# A nanobody against a DUF960 protein, edit by edit

The target was a DUF960 domain-containing protein from Butyricicoccus pullicaecorum.

Target sequence: MKPRYITCGIQTTIPPWLQTLLWYMRDSMEVSERDYLQIFHLSCDGDRQRIEHTQEQPEYKHIVTIPGEQPVEVKVYIIEDPDHITMLLADEY

Starting nanobody, numbered sequentially along the chain: QVQLQESGGGLVQAGGSLRLSCAASGSVNPLTVMGWYRQAPGKQREFVAISVARIIFYAGSVKGRFTISRDNAKNTVYLQMNSLEPEDTAVYYCNVDNGTTEYWGQGTQVTVSA

Every structure and every statement about binding here came from computation, not from measurement.

## Round 1: Asn98Asp and Glu102Leu

Asn98Asp and Glu102Leu, both in CDR3, ranked lower than the starting design. The binder's Glu102 had formed a salt bridge with target Arg48, whereas leucine found no lasting partner. Position 98 only grazed target His62 before and after, so the lost charge pair was the likelier cause.

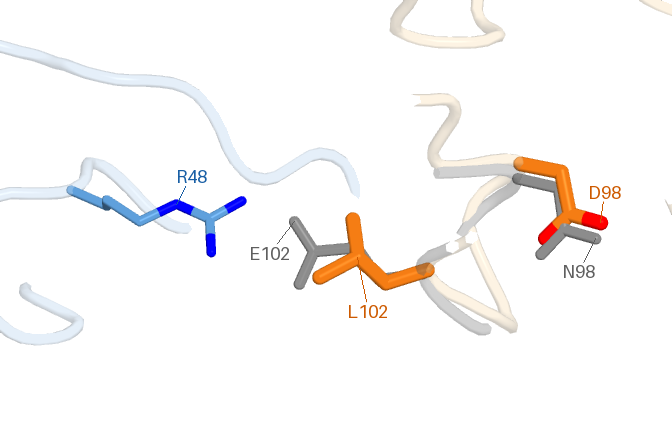
Asn98Asp and Glu102Leu are shown with target Arg48, with old side chains in gray, new ones in orange and target residues in blue. Only one of the repeated predictions is pictured each time, with dashes for its possible hydrogen bonds; the text follows the consensus of the predictions, so the two can differ.

## Round 2: Leu31Trp and Ile50Gln

With Leu31Trp in CDR1 and Ile50Gln in CDR2, predicted binding was far weaker. The binder's Leu31 had nestled among target Tyr24, Met25, Ser28 and His62, and its Ile50 had rested on target Pro67. The edited nanobody could not be placed reliably. Tryptophan may have been too bulky, or glutamine too polar for a proline ring.

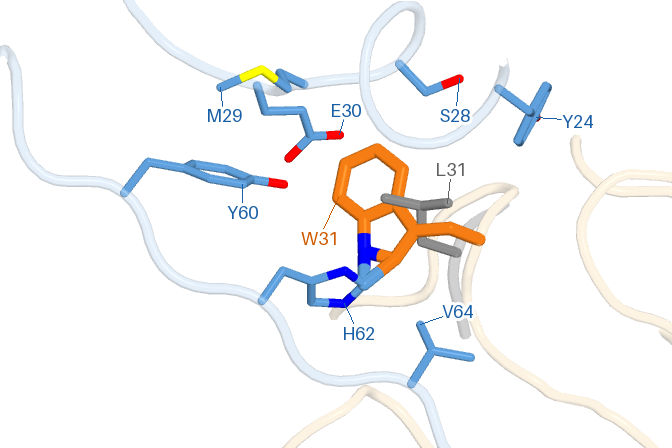
Leu31Trp is shown with target residues including Tyr24, Ser28 and His62.

## Round 3: Arg54Leu and Gly99Asn

Arg54Leu in CDR2 and Gly99Asn in CDR3 left the ranking essentially unchanged. Binder position 54 gave up a faint contact with target Tyr24. Where glycine had only brushed target Ile63, Asn99 hydrogen-bonded to that residue's backbone and leaned on target His62. The added contacts brought no net gain, and the starting design was retained.

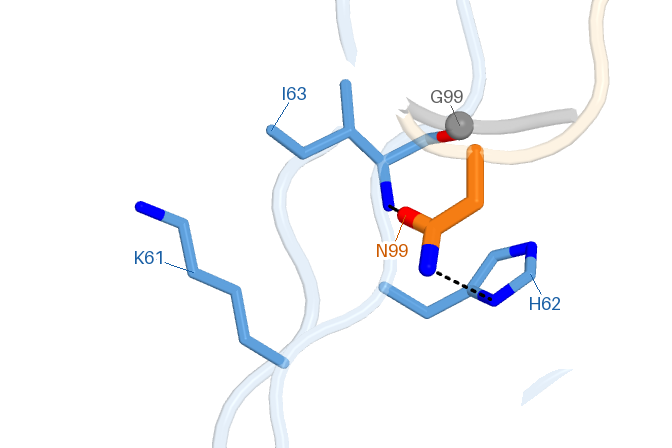
Gly99Asn is shown with target Lys61, His62 and Ile63.

## Round 4: Ala53Gly and Ile56Thr

The CDR2 edits Ala53Gly and Ile56Thr were predicted to strengthen binding greatly. The binder's Ala53 had pressed against target Tyr24, which glycine hardly reached, and position 56 had no persistent target contact in either form.

The gains appeared elsewhere: the backbone of binder Pro30 hydrogen-bonded to target Tyr24, and binder Val52 met target Leu21. Removing a methyl group may have let the loops settle against the target helix, although the threonine could also have contributed. Both edits were carried forward.

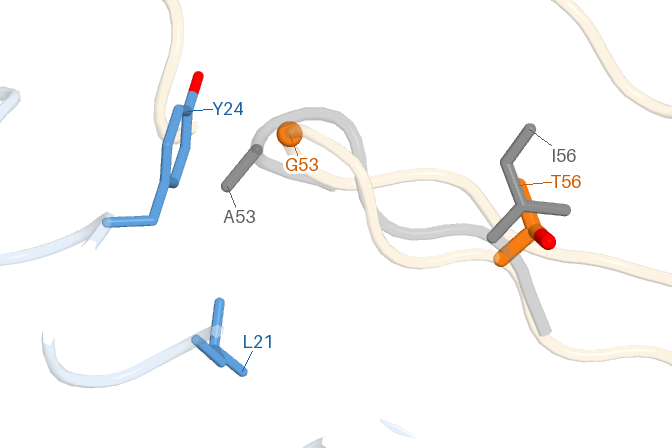
Ala53Gly and Ile56Thr are shown with target Leu21 and Tyr24.

## Round 5: Leu31Met and Arg54Asp

Leu31Met and Arg54Asp ranked far below the best design so far. The binder's Met31 kept all of leucine's partners, and Asp54 lay against target Tyr24, where arginine had only skimmed target Thr20. However, binder Pro30 lost its backbone hydrogen bond to that tyrosine. A charge beside the aromatic ring, or a more flexible side chain at 31, may have disturbed the fit.

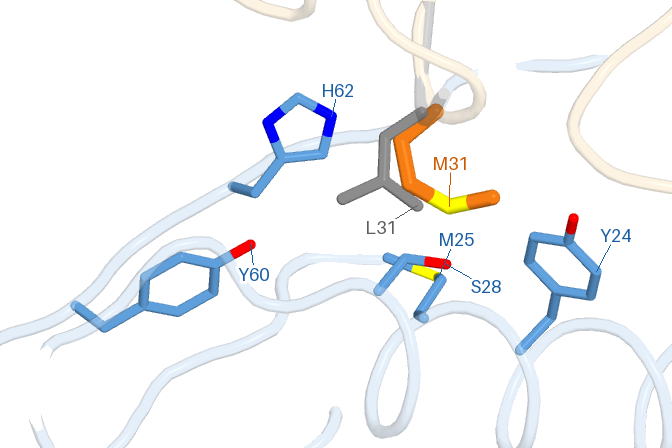
Leu31Met is shown with target Tyr24, Met25, Ser28, Tyr60 and His62.

## Round 6: Ile50Pro

Ile50Pro, at the base of CDR2, was expected to help. Isoleucine had touched target Ile66 and Pro67, and proline kept only the Pro67 contact, but binder Phe57 now reached target Pro67 and Gly68. The compact ring plausibly made room for the phenylalanine or adjusted the backbone in its favor. This became the best design so far.

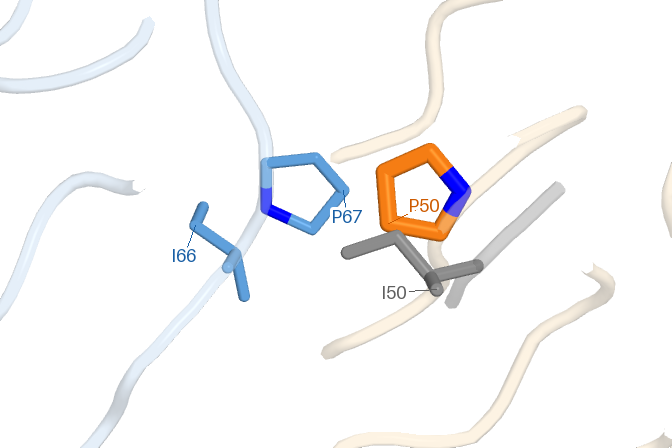
Ile50Pro is shown with target Ile66 and Pro67.

## Round 7: Leu31Gly

Leu31Gly alone made predicted binding much weaker. The binder lost leucine's packing against target Tyr24, Met25, Ser28 and His62, leaving a backbone hydrogen bond to His62 in its place. Binder Val33 gained contact with target Val64, but the salt bridge from binder Glu102 to target Arg48 disappeared. The leucine appeared to be an anchor, filling space between the target's helix and strand.

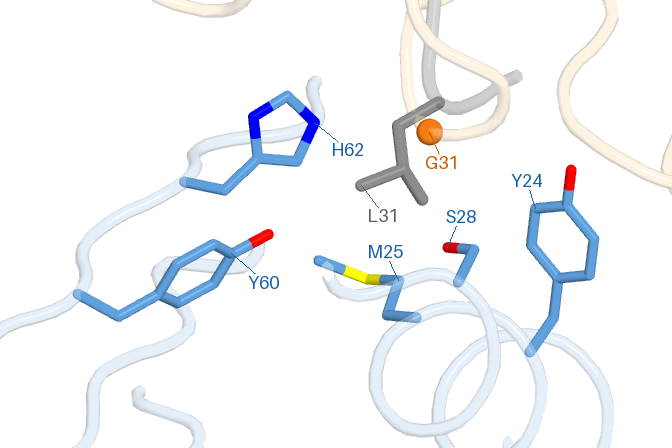
Leu31Gly is shown with target Tyr24, Met25, Ser28, Tyr60 and His62.

## Round 8: Ile55Arg and Gly99Asp

Together, Ile55Arg in CDR2 and Gly99Asp in CDR3 were expected to hurt considerably. The binder's Ile55 had covered target Trp17, Thr20 and Leu21, of which arginine retained only Trp17. Asp99 made firmer contact with target His62 and Ile63, and binder Asp97 gained a salt bridge to target Arg48. These additions probably could not repay the lost hydrophobic cover, though the new aspartate may have carried its own cost.

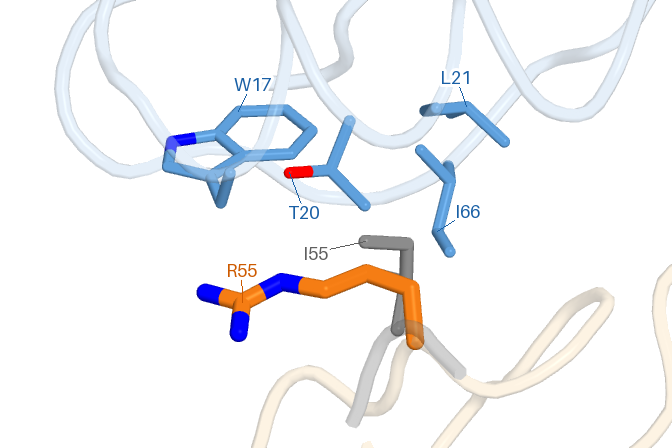
Ile55Arg is shown with target Trp17, Thr20, Leu21 and Ile66.

## Round 9: Val33Tyr and Val52Trp

Val33Tyr in CDR1 and Val52Trp in CDR2 ranked much lower. The binder's Val33 had sat against target Ile66, and its Val52 against target Leu21. With aromatic rings at both positions, no dependable binding arrangement emerged. Crowding was a reasonable explanation, but it could not be assigned to either ring.

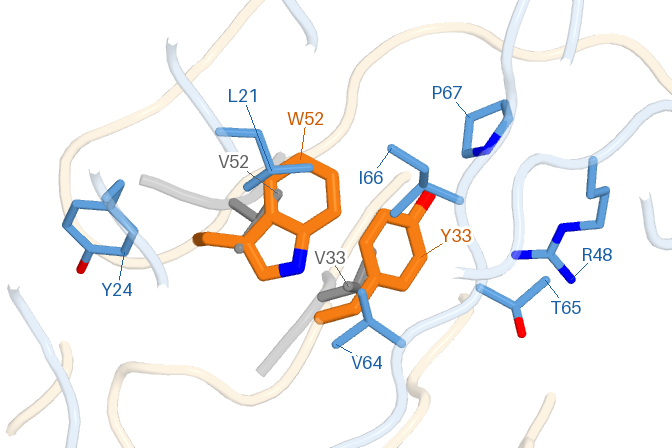
Val33Tyr and Val52Trp are shown with target residues including Leu21, Tyr24, Val64 and Ile66.

## Round 10: Leu31Tyr and Glu102Asp

Leu31Tyr with Glu102Asp was predicted to weaken binding sharply. The binder's Tyr31 lay against target Met25, Tyr60, His62 and Val64, and hydrogen-bonded to target His53, Tyr60 and the Met25 backbone. It gave up leucine's contacts with target Tyr24 and Ser28.

Binder Asp102 preserved the salt bridge to target Arg48, which also engaged binder Tyr37 and Asp97, while binder Pro30 met target Glu30. So much rearrangement suggested a shifted, less favorable fit, but the contacts alone did not explain the drop.

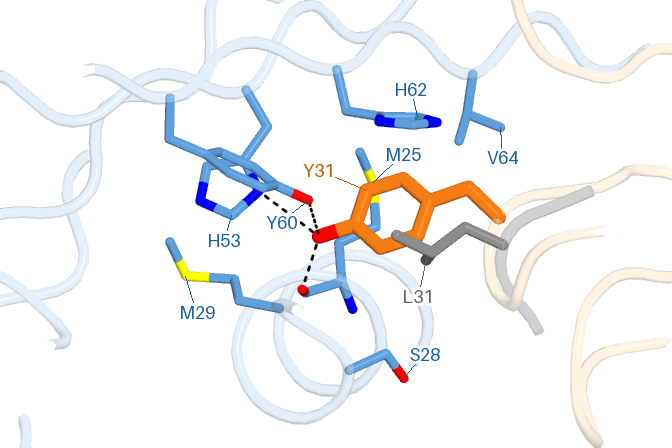
Leu31Tyr is shown with target residues including Met25, His53, Tyr60, His62 and Val64.

## Round 11: Gly53Arg

After Gly53Arg, predicted binding was weaker. The arginine lay against target Tyr24, which glycine had scarcely touched, but binder Phe57 lost target Pro67 and Gly68. A long side chain here may have displaced CDR2, consistent with the idea from round 4 that this position was best kept small.

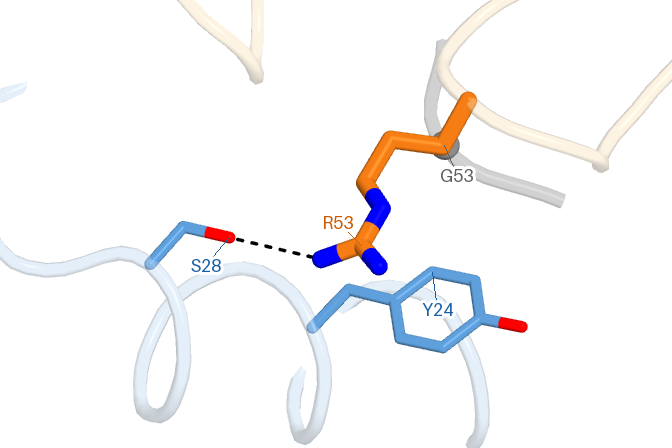
Gly53Arg is shown with target Tyr24 and Ser28.

## Round 12: Glu102Tyr

Glu102Tyr ranked lower than the best design so far. The binder's tyrosine still reached target Arg48, but through a hydrogen bond instead of a salt bridge. This single edit supported the reading of round 1: the arginine seemed to favor a negatively charged partner over a neutral one.

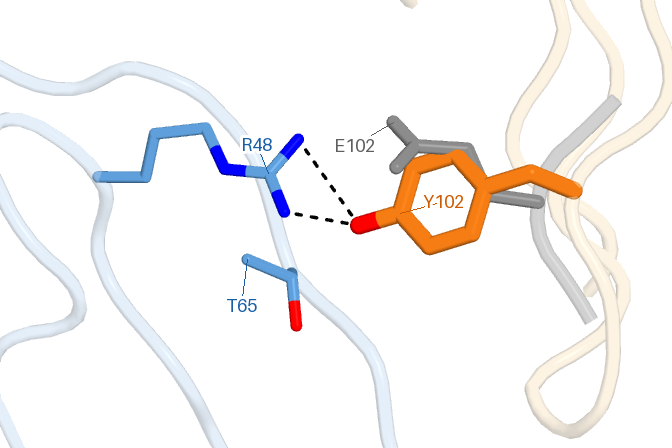
Glu102Tyr is shown with target Arg48 and Thr65.

## Round 13: Phe57Lys and Gly99Tyr

Phe57Lys in CDR2 and Gly99Tyr in CDR3 made little difference to predicted binding. The binder's Lys57 kept target Trp17 and Pro67, presumably through its hydrocarbon stem, and exchanged Gly68 for Ile66. Binder Tyr99 settled against target His62 and Ile63 and hydrogen-bonded to the backbone of target Lys61.

The backbone of binder Leu31 also bonded to target His62, while binder Glu102 lost its salt bridge. Gains and losses may have cancelled, and neither edit was kept.

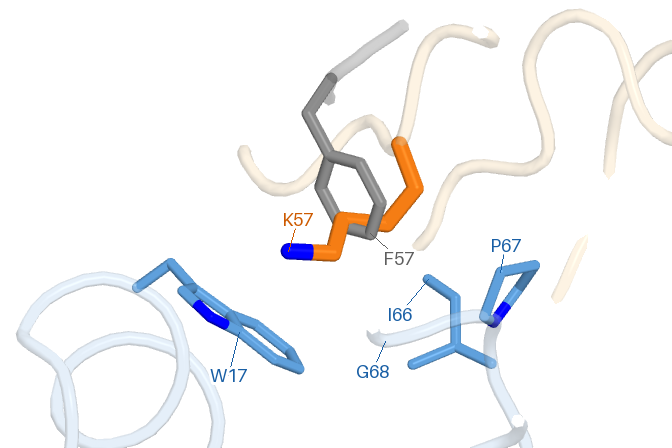
Phe57Lys is shown with target Trp17, Ile66, Pro67 and Gly68.

## Round 14: Val52Met and Gly99Asn

Val52Met and Gly99Asn lowered the ranking steeply. The binder's Met52 extended beyond target Leu21 to Tyr24 and Val64, and Asn99 repeated its contacts from round 3. Since that asparagine had been tolerated in an earlier design, suspicion fell mainly on the methionine, which may have been too long for the space.

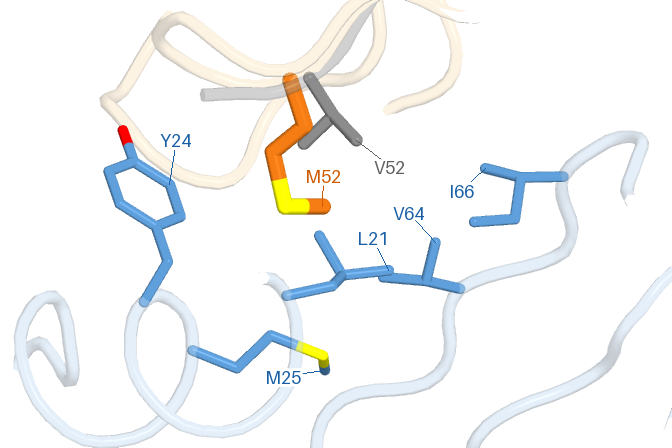
Val52Met is shown with target Leu21, Tyr24, Met25, Val64 and Ile66.

## Round 15: Leu31Thr and Val52Leu

Predicted binding was far weaker with Leu31Thr and Val52Leu. The binder's Thr31 kept target Ser28 and His62 and hydrogen-bonded to the histidine, but no longer reached Tyr24 or Met25. Binder Leu52, like methionine before it, spread from target Leu21 to Tyr24 and Val64, and the Glu102 salt bridge was lost. The pair may have underfilled one site while overfilling its neighbor.

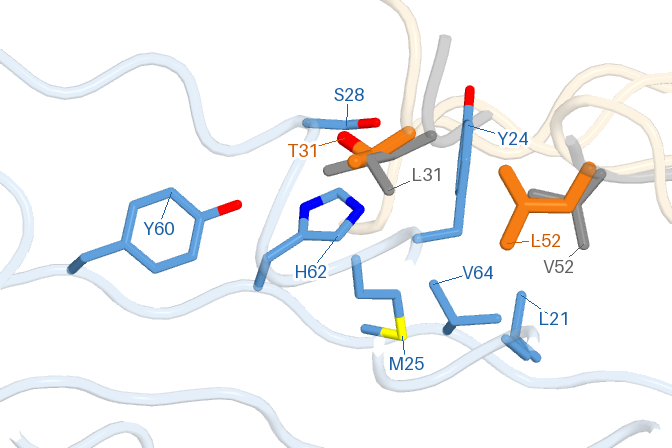
Leu31Thr and Val52Leu are shown with target residues including Leu21, Tyr24, Met25 and His62.

## Round 16: Pro30Met and Asn98Thr

Pro30Met in CDR1 and Asn98Thr in CDR3 ranked about level with the best design so far. The binder's Met30 kept the backbone hydrogen bond to target Tyr24, evidently not a bond that required proline, and added side-chain contact. Binder Thr98 stayed at the fringe of target His62, and binder Phe57 lost target Pro67. The edits were not carried forward.

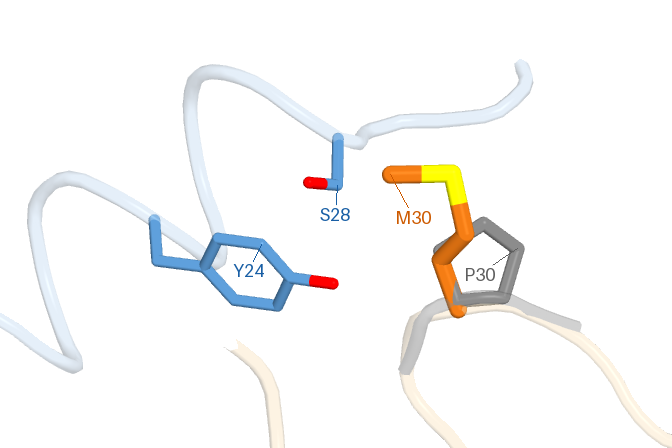
Pro30Met is shown with target Tyr24 and Ser28.

## Round 17: Asn29Ser and Arg54Pro

Asn29Ser in CDR1 and Arg54Pro in CDR2 were predicted to strengthen binding. Neither original residue had held a stable target contact in the best design so far. Binder Ser29 now brushed target Glu30, Pro54 fitted against target Thr20 and Tyr24, and the backbone of binder Leu31 hydrogen-bonded to target His62. Proline may have stiffened the loop while offering the helix a nonpolar surface, though its share could not be separated from the serine's. Both edits were kept.

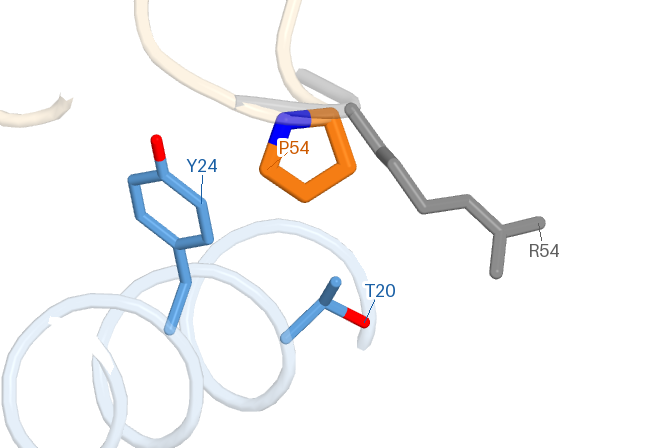
Arg54Pro is shown with target Thr20 and Tyr24.

## The resulting design

The best design overall carried Asn29Ser, Ile50Pro, Ala53Gly, Arg54Pro and Ile56Thr. It ranked far higher than the start, and its interface was predicted with confidence.

Final sequence: QVQLQESGGGLVQAGGSLRLSCAASGSVSPLTVMGWYRQAPGKQREFVAPSVGPITFYAGSVKGRFTISRDNAKNTVYLQMNSLEPEDTAVYYCNVDNGTTEYWGQGTQVTVSA

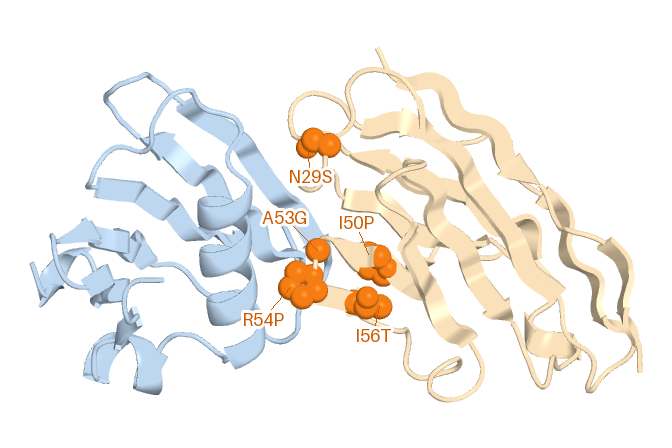
The whole final complex is shown with the target in pale blue, the binder in pale orange and side chains that differ from the start as orange spheres.

## What this target wants from a binder

The predictions favored leucine at binder position 31, seated among target Tyr24, Met25, Ser28 and His62. Every design that replaced it ranked far lower, although only glycine was tested alone. Backbone hydrogen bonds from binder positions 30 and 31 to target Tyr24 and His62 accompanied this anchor.

Along the target helix, they favored compact side chains in CDR2: Val52 against target Leu21, glycine at 53, Pro54 against target Thr20 and Tyr24, and Ile55 over target Trp17, Thr20 and Leu21. Around target Pro67, the preferred binder residues were Pro50, framework Phe47 and Phe57, though lysine at 57 was tolerated alongside Tyr99. Binder Glu102 supplied the favored negative charge opposite target Arg48.

The changes to avoid, judging partly from paired edits, were enlarging binder positions 33, 52 or 53, putting a charge at 55, and removing the charge at 102. Extra contacts from position 99 brought no net predicted gain, and a better fit of the existing loops seemed to matter more than touching more of the target.